# Mutating a nanobody against a Siccirubricoccus DUF3297 protein

The target is a DUF3297 family protein from Siccirubricoccus.

Target sequence: MSDTPPDRLSADPSSPFHDAALLERGVGIRFKGVEKNNVEEYCVSEGWVRVSVGKTRDRHGRPLTMKLQGTVEPYFRDAKGE

Starting nanobody, numbered sequentially along the chain: EVQLLESGGGLVQPGGSLRLSCAASGRISDDYAMGWFRQAPGKGREFVATISSDGDDTYYGDSVKGRFTISRDNSKNTAYLQMNSLRAEDTAVYYCAALDPFYGDLDLPGDYKYWGQGTQVTVSS

The predicted pose of the binder on its target:
């Protein structure tokens, strides 16, 4: 497995970008150079993250999110050197 | 530094329409969601609507869903609230506010970092 997470990954199990094995490793996100939490989905090549914006869930159990544009650097939390 | 300035409030008959504007100073369009809260006399601030920084995500309070539409024009650093089918219960001071999506819930006024001065909307025959 690569030491770098894929270009796009989603915490939503219904997403085609969901990968439970990768998520179990723990994925950290730097957005615009700063460590960020609450990221539900990201895309490096398109340059965005989706962040949760409340405790309220939609009717499918997914958190409400908002997309933010900017430089995304995902990393595995179990990777050596970080 | 961010400053928010509301406009467009006024007196309107029930069933009428009104459009509020919120002009933002400074550079917040890339990072901040913009939203509206309202406060009727003797009540707390109620969540009305919020829109993400790129405009793609919109959320509404249950009492206004289907009647109010939030939008934004980032070339003008301005958010808008189109209010249709107005009712007496919509009478309130309407506040524009800005939220950093990383640090708060969209429906909690205490999580919004910047606030406008408010504009009065009165729905009366």
């Amino acid at each position: 497995m690569s030491d770098t997470p894929p270009d796009r990954l989603s915490a939503d199990p219904s997403s085609p970008f969901h990968d439970a094995a990768l998520l179990e490793r723990g994925v950290g996100i730097r957005f615009k150079g700063v460590e960020k939490n609450n990221v539900e989905e990201y895309c490096v090549s398109e340059g965005w993250v989706r962040v949760s914006v409340g405790k309220t869930r939609d009717r499918h159990g997914r958190p409400l999110t908002m997309k933010l544009q900017g430089t995304v650097e995902p990393y595995f939390r179990d990777a050596k050197g970080e | 530094e961010v400053q928010l300035l509301e406009s467009g409030g006024g007196l309107v008959q029930p069933g009428g329409s009104l459009r509020l504007s919120c002009a933002a100073s400074g550079r917040i369009s890339d990072d901040y969601a913009m939203g509206w809260f309202r406060q009727a006399p003797g009540k707390g601030r109620e969540f009305v609507a919020t829109i993400s920084s790129d405009g793609d995500d919109t959320y509404y309070g249950d009492s206004v869903k289907g009647r109010f539409t939030i939008s934004r024009d980032n070339s003008k650093n301005t958010a808008y609230l189109q209010m249709n089918s107005l009712r007496a219960e919509d009478t309130a001071v309407y506040y524009c506010a800005a939220l950093d999506p990383f640090y708060g819930d969209l429906d909690l006024p205490g999580d919004y970092k910047y606030w406008g001065q408010g504009t009065q909307v009165t729905v009366s025959s």

All structures and binding outcomes here come from prediction, and none has been measured.

## CDR3 and the target's Val53 and Met66

Round 1 makes the nanobody mutations Leu99→Phe and Lys113→Glu, both in CDR3, where neither old residue has a steady contact with the target. The pair is predicted to strengthen binding, and it becomes the parent, the best design so far and the base for further mutations.

Phe99 packs against the target's Val53 and Met66, and the nanobody's Leu106 picks up target Leu64, while Glu113 makes no lasting contact. The larger ring probably reaches a hydrophobic surface that leucine cannot, though the two mutations are not tested separately.

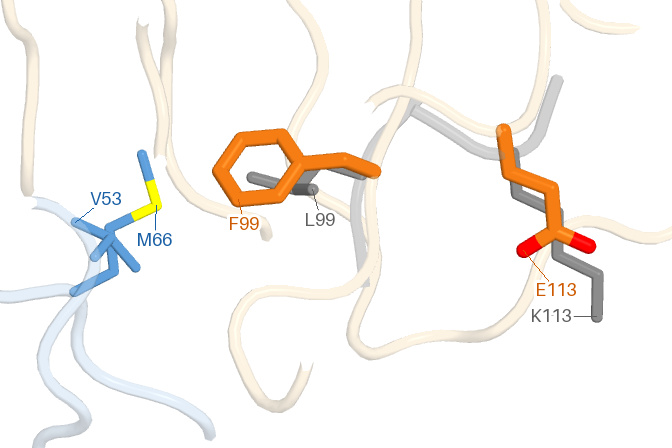
Leu99→Phe and Lys113→Glu with target Val53 and Met66; in the close-ups, old side chains are gray, new ones orange and target residues blue. These views use one predicted model apiece and draw its polar contacts as dashes; the text follows the consensus of the predictions, so the two can differ.

## CDR2 and CDR3 along the target's Leu64 to Gln69

Round 2 tries Ser52→Phe and Asp57→Val in CDR2. Both old residues lie against target Met66, and Asp57 also forms a salt bridge with Arg50 and a hydrogen bond to the Lys67 backbone. The variant underperforms badly in silico, with no reliable binding pose. Valine cannot make those polar bonds, and phenylalanine may not fit where serine sat.

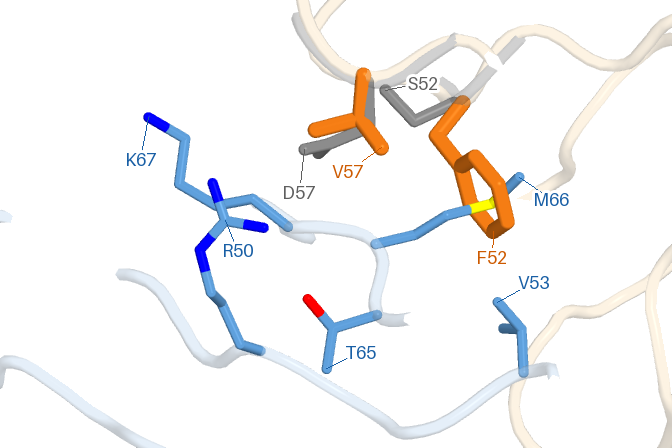
Ser52→Phe and Asp57→Val overlaid on the parent's pose, with target Arg50, Met66 and Lys67.

Round 3 combines Ser52→Tyr, again at the Met66 contact, with Phe102→Met in CDR3. Phe102 nestles among target Phe31, Lys36, Val51 and Leu68, and its backbone hydrogen-bonds to Asn38. This is computed to be highly unfavorable, and the complex cannot be modelled with confidence. Crowding at 52 is again plausible, as is a flexible methionine filling the ring's site poorly.

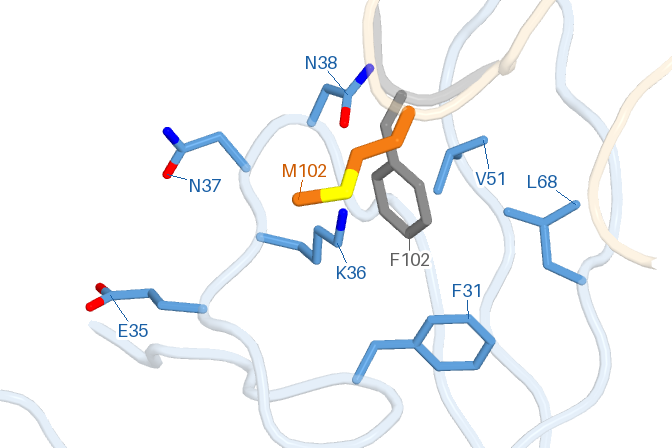
Phe102→Met overlaid on the parent's pose, with target Phe31, Lys36, Val51 and Leu68.

In round 4 the mutations are Ile51→Tyr and Tyr59→Asn, both in CDR2. Ile51 only grazes target Met66, whereas Tyr59 lies across Leu64, Thr65 and Met66 and hydrogen-bonds to the Thr65 backbone. Binding is predicted to weaken sharply, and no dependable pose emerges. Asparagine likely cannot replace the ring's broad contact, and a tyrosine at 51 could disturb the loop's base.

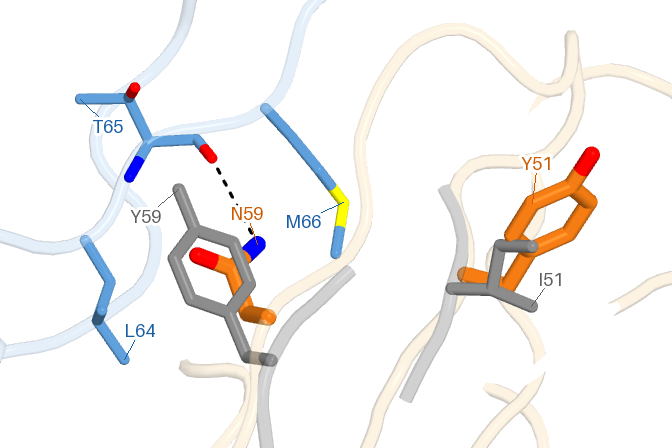
Tyr59→Asn and Ile51→Tyr with target Leu64, Thr65 and Met66.

Round 5 introduces Ser53→Phe in CDR2 and Pro101→Tyr in CDR3. The serine brushes target Lys67 and Leu68, and the proline rests on Leu68. The changes are expected to hurt a great deal, leaving the nanobody's placement uncertain. There may be no room for such rings, and losing proline could loosen the loop just before Phe102.

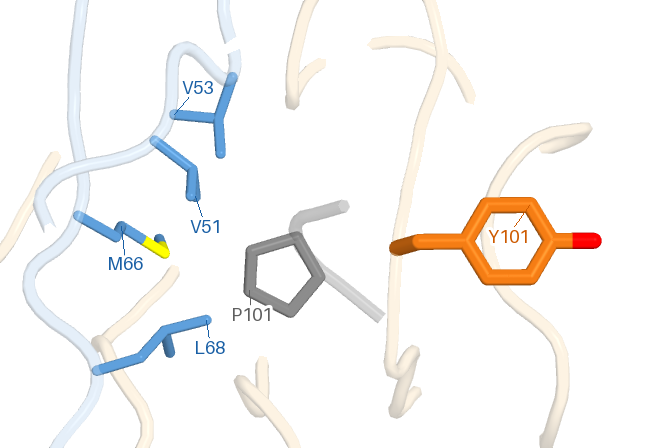
Pro101→Tyr overlaid on the parent's pose, with target Val51, Val53, Met66 and Leu68.

Round 6 pairs Tyr59→Arg with Pro101→Phe, replacing the ring along target Leu64 to Met66 and the proline on Leu68. A large reduction in affinity is expected, again without a trustworthy pose. Arginine seems a poor match for a mostly nonpolar surface, and an aromatic at 101 may be too bulky, but either change could be responsible.

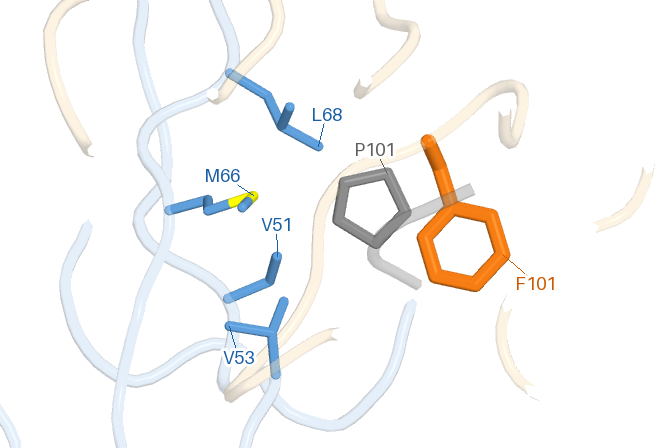
Pro101→Phe overlaid on the parent's pose, with target Val51, Val53, Met66 and Leu68.

## The Phe31 pocket and the loop after Val53 on the target

Round 7 brings Asp31→Asn in CDR1 and Phe102→Leu. Asp31 is salt-bridged to target Lys32, and Phe102 occupies the pocket beside target Phe31. The variant underperforms the parent in silico.

Asn31 trades the salt bridge for contact with target Leu68 and a hydrogen bond to the Gln69 backbone, while the nanobody's Asp54 loses its own bond to Gln69. Leu102 keeps target Phe31, Lys36 and Leu68 but loses Val51 and the backbone bond to Asn38. A missing charge and an underfilled pocket may both contribute.

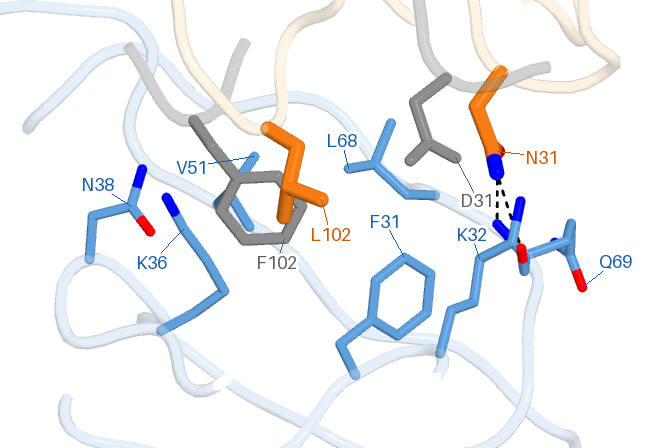
Phe102→Leu and Asp31→Asn with target Phe31, Lys32, Lys36, Val51, Leu68 and Gln69.

Round 8 makes Phe102→Gly and Leu106→Pro. Phe102 fills the pocket, while Leu106 packs against target Val53 and Leu64 and shares a main-chain hydrogen bond with Val53. The result is computed to be very unfavorable, with no credible bound structure. Glycine would leave the pocket empty, and proline, which lacks a backbone NH, could disrupt the pairing with Val53.

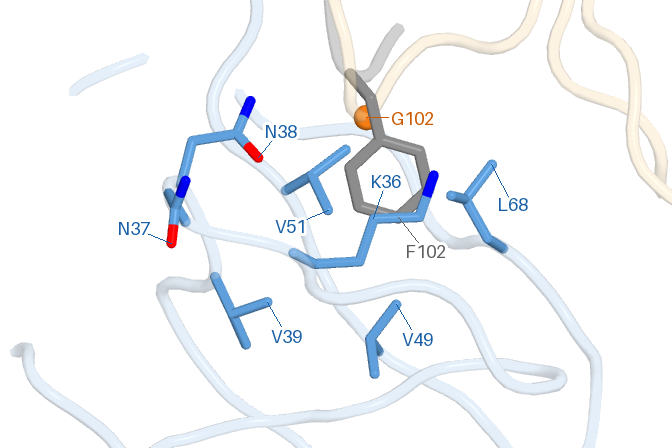
Phe102→Gly with target Lys36, Asn38, Val51 and Leu68.

Round 9 stays in CDR3 with Tyr103→Glu and Asp107→Tyr. Tyr103 hydrogen-bonds to target Lys36, and Asp107 to Thr56. This design outperforms the parent in silico and takes its place.

Tyr107 now lies against target Thr56 and Leu64, while Glu103 has no persistent contact. Covering Leu64 with a ring may be worth more than the hydrogen bonds given up, though a longer-range charge effect from Glu103 cannot be excluded.

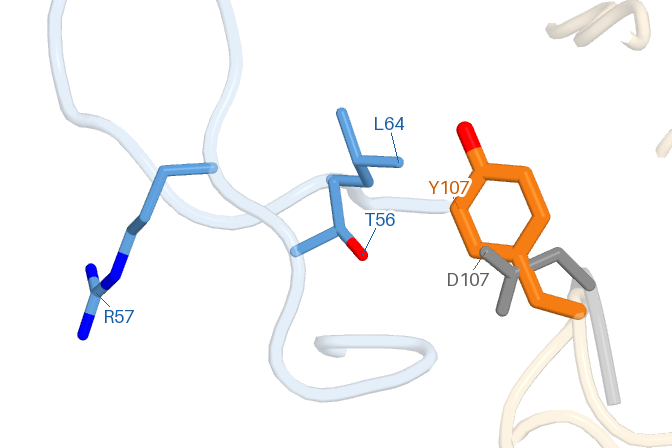
Asp107→Tyr with target Thr56, Arg57 and Leu64.

Round 10 tests Ile51→Gly with the reversion Phe99→Leu. Ile51 is at the fringe of target Met66, and Phe99 covers Val53 and Met66. The pair is expected to reduce affinity.

Gly51 remains marginal, Leu99 falls out of steady contact, and the nanobody's Asp56 loses its salt bridge to target Lys67. That fits a useful role for the ring at 99, although glycine may also destabilize CDR2.

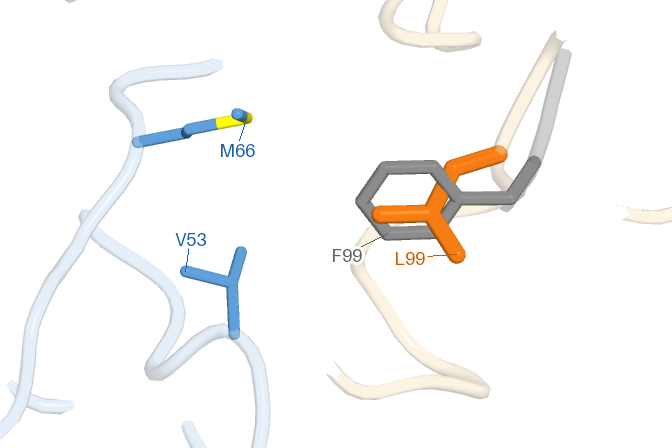
Phe99→Leu with target Val53 and Met66.

Round 11 makes Asp105→Asn and the reversion Glu113→Lys. Asp105 sits against target Gly54 and hydrogen-bonds to the Lys55 backbone, while Glu113 has no regular partner. The prediction is weaker binding.

Asn105 keeps Gly54 but loses the hydrogen bond, and Lys113 also lacks a partner. Aspartate is probably the better acceptor here. Both mutations also make the nanobody more positive, which may be unwelcome near the target's lysines and arginines.

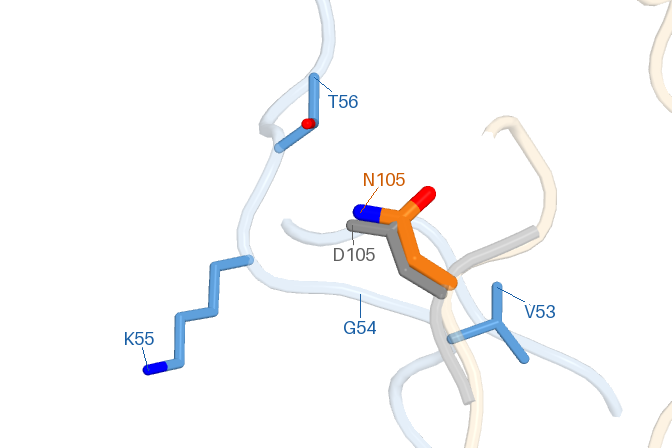
Asp105→Asn with target Val53, Gly54, Lys55 and Thr56.

Round 12 combines Phe102→Leu, in the target's Phe31 pocket, with Leu106→Val, at the contact with target Val53 and Leu64. Together they are expected to hurt substantially.

Leu102 holds only target Lys36 and Leu68, losing Phe31, Val51 and the bond to Asn38. Val106 preserves the main-chain bond and packing with Val53 but touches Met66 instead of Leu64. Shrinking both side chains probably leaves CDR3 fitting loosely.

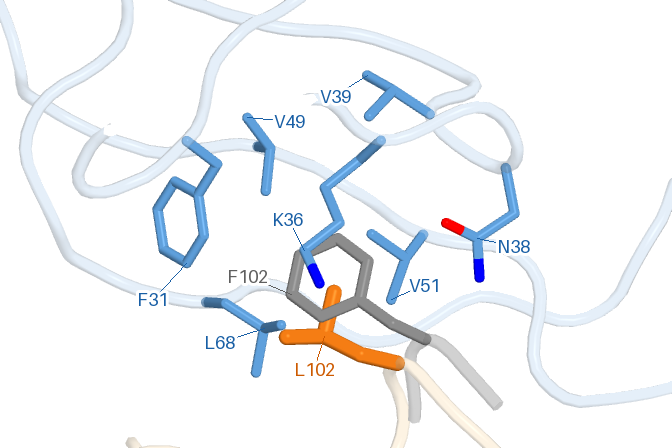
Phe102→Leu with target Phe31, Lys36, Val51 and Leu68.

## CDR1 and CDR2 facing the target's Lys32, Arg50 and Lys67

Round 13 tries Asp30→Gln in CDR1 and Ser53→Thr in CDR2. Asp30 makes only glancing contact with target Lys32, as Ser53 does with Lys67 and Leu68. The variant underperforms by a wide margin in silico.

Gln30 has no steady contact, and Thr53 skims target Met66 and Leu68. Elsewhere, the nanobody's Asp54, Asp57 and Tyr59 lose their contacts with target Gln69, Met66 and Thr65, respectively. Threonine's extra methyl may nudge CDR2 out of position, but the mutated residues' own contacts do not explain so large a drop.

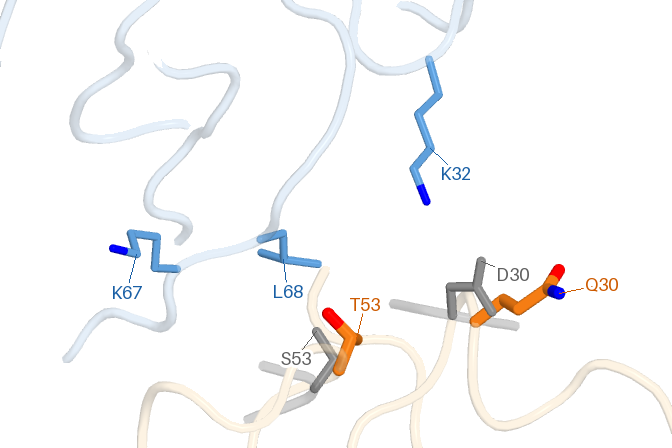
Ser53→Thr and Asp30→Gln with target Lys32, Lys67 and Leu68.

Round 14 makes Asp57→Arg and Tyr107→Glu. Asp57 engages target Arg50, Met66 and the Lys67 backbone, and Tyr107 covers Thr56 and Leu64. These are predicted to weaken binding greatly.

Arg57 only skirts target Arg50, Thr65 and Met66, and Glu107 hardly reaches Thr56. The nanobody's Thr50 also loses target Met66, Asp54 loses Gln69, and Asp56 loses Lys67. Repulsion from Arg50 likely displaces CDR2, while glutamate leaves Leu64 without the ring's cover.

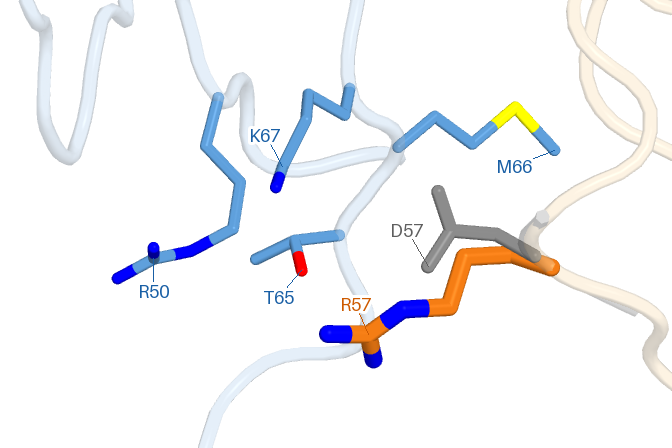
Asp57→Arg with target Arg50, Thr65, Met66 and Lys67.

In round 15, Asp57→Met accompanies Phe99→Leu, replacing the partner of target Arg50 and the ring on Val53 and Met66. The combination is computed to be strongly unfavorable.

Met57 packs against target Met66 and Lys67 without the polar bonds, and Leu99 again disengages. The nanobody's Thr50, Asp54 and Asp56 lose the same contacts as in round 14, though Phe102 gains target Val49. Nonpolar contact at 57 seems a poor substitute for the carboxylate, with the change at 99 probably adding to the cost.

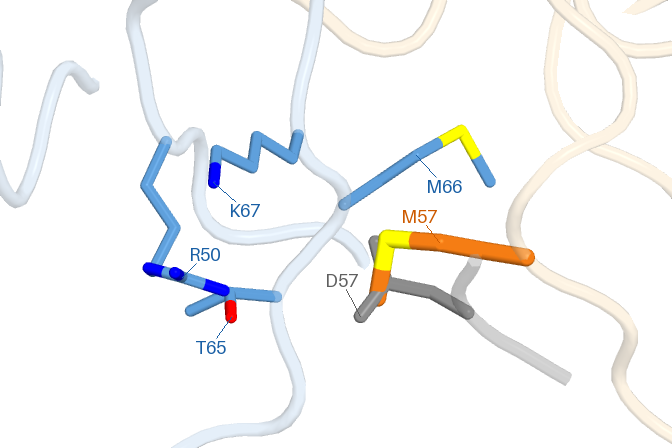
Asp57→Met with target Arg50, Thr65, Met66 and Lys67.

Round 16 tests Ser52→Asp, against target Met66, with Phe102→Trp, in the Phe31 pocket. Affinity is expected to fall steeply.

Asp52 keeps Met66 and adds a hydrogen bond to the target's Lys67 backbone. Trp102 extends to target Val39 and Val49 but loses the bond to Asn38. The nanobody's Leu106 gains Met66, while Asp57 loses it and Pro101 loses Leu68. New contacts need not mean a better fit: tryptophan may push the loop outward, and burying a charge near Asp57 could be costly.

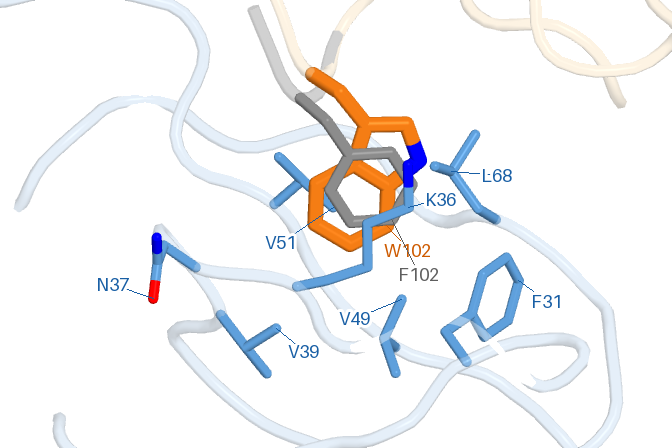
Phe102→Trp with target Phe31, Lys36, Val39, Val49, Val51 and Leu68.

Round 17 lengthens acidic side chains with Asp31→Glu and Asp54→Glu. Asp31 pairs with target Lys32, and Asp54 hydrogen-bonds to Gln69. Predicted binding is essentially unchanged, and the parent stays.

Glu31 retains the salt bridge and adds contact with target Phe31, while Glu54 rests against Gln69 without the hydrogen bond. These positions appear to tolerate extra length when the charge is kept, although small effects could be cancelling.

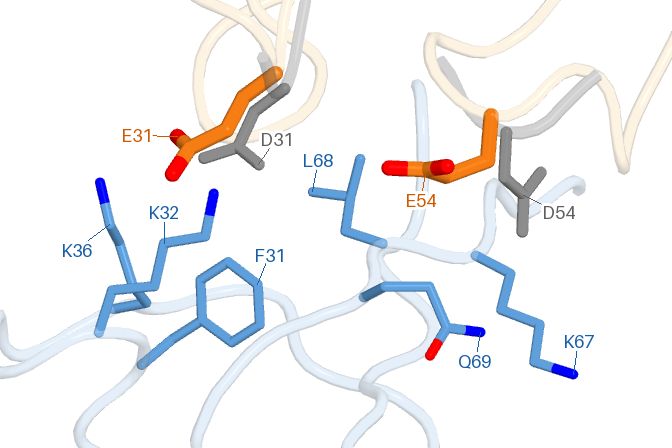
Asp31→Glu and Asp54→Glu with target Phe31, Lys32 and Gln69.

Round 18 neutralizes CDR2 acids with Asp54→Asn and Asp57→Ser. The former bonds to target Gln69, and the latter to Arg50 and the Lys67 backbone. This is expected to hurt binding.

Asn54 only brushes target Lys67 and Gln69, and Ser57 keeps just Met66. The nanobody's Asp56 loses its bridge to Lys67, while Phe102 gains Val49. The likely cause is a poorer charge match with this basic part of the target.

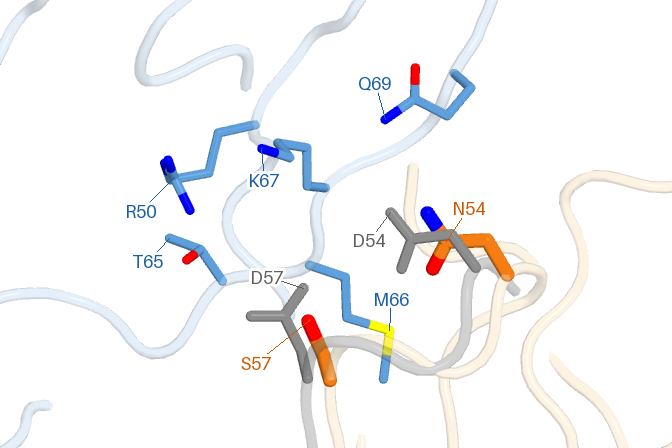
Asp57→Ser and Asp54→Asn with target Arg50, Met66, Lys67 and Gln69.

## CDR3 around the target's Val53

Round 19 makes Phe99→Val and Gly104→Gln. Phe99 packs against target Val53 and Met66, and Gly104 lightly touches Val53 and Gly54. The variant severely underperforms in silico and yields no convincing pose. Valine is probably too short to replace the ring, and the turn at 104 may need glycine's flexibility or small size.

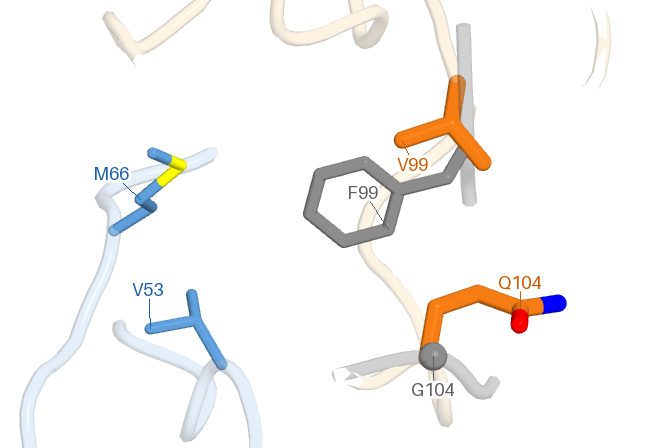
Gly104→Gln and Phe99→Val with target Val53 and Met66.

## What the target wants from a binder

The best design overall comes from round 9 and carries Leu99→Phe, Tyr103→Glu, Asp107→Tyr and Lys113→Glu. It far outperforms the starting nanobody in silico, and its interface is modelled with confidence.

Final sequence: EVQLLESGGGLVQPGGSLRLSCAASGRISDDYAMGWFRQAPGKGREFVATISSDGDDTYYGDSVKGRFTISRDNSKNTAYLQMNSLRAEDTAVYYCAAFDPFEGDLYLPGDYEYWGQGTQVTVSS

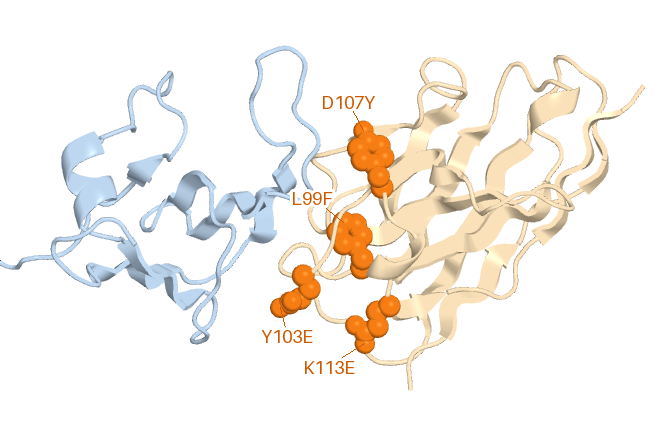
The final complex, with the target in pale blue, the nanobody in pale orange and side chains that differ from the start as orange spheres.

The predictions favor close hydrophobic cover of the target's Val53, Leu64, Met66 and Leu68. On the nanobody, that means rings at Tyr59, Phe99 and Tyr107, a compact Pro101, and Leu106 with its main-chain bond to target Val53. Phenylalanine at 102 appears to be the right size for the pocket beside target Phe31. The small Ala33, Thr50 and Ser52 complete the cover over target Met66.

Around that core, the predictions favor acidic nanobody residues: Asp57 for target Arg50, Asp56 for Lys67, Asp31 for Lys32, Asp54 for Gln69 and Asp105 for the Lys55 backbone. Glutamate seems acceptable at 31 and 54.

They argue against removing or reversing those charges, shrinking the hydrophobic side chains, enlarging Phe102, or adding bulk at Ser52, Ser53, Pro101 and Gly104. Because every round changes a pair of residues, each single-position preference remains an inference.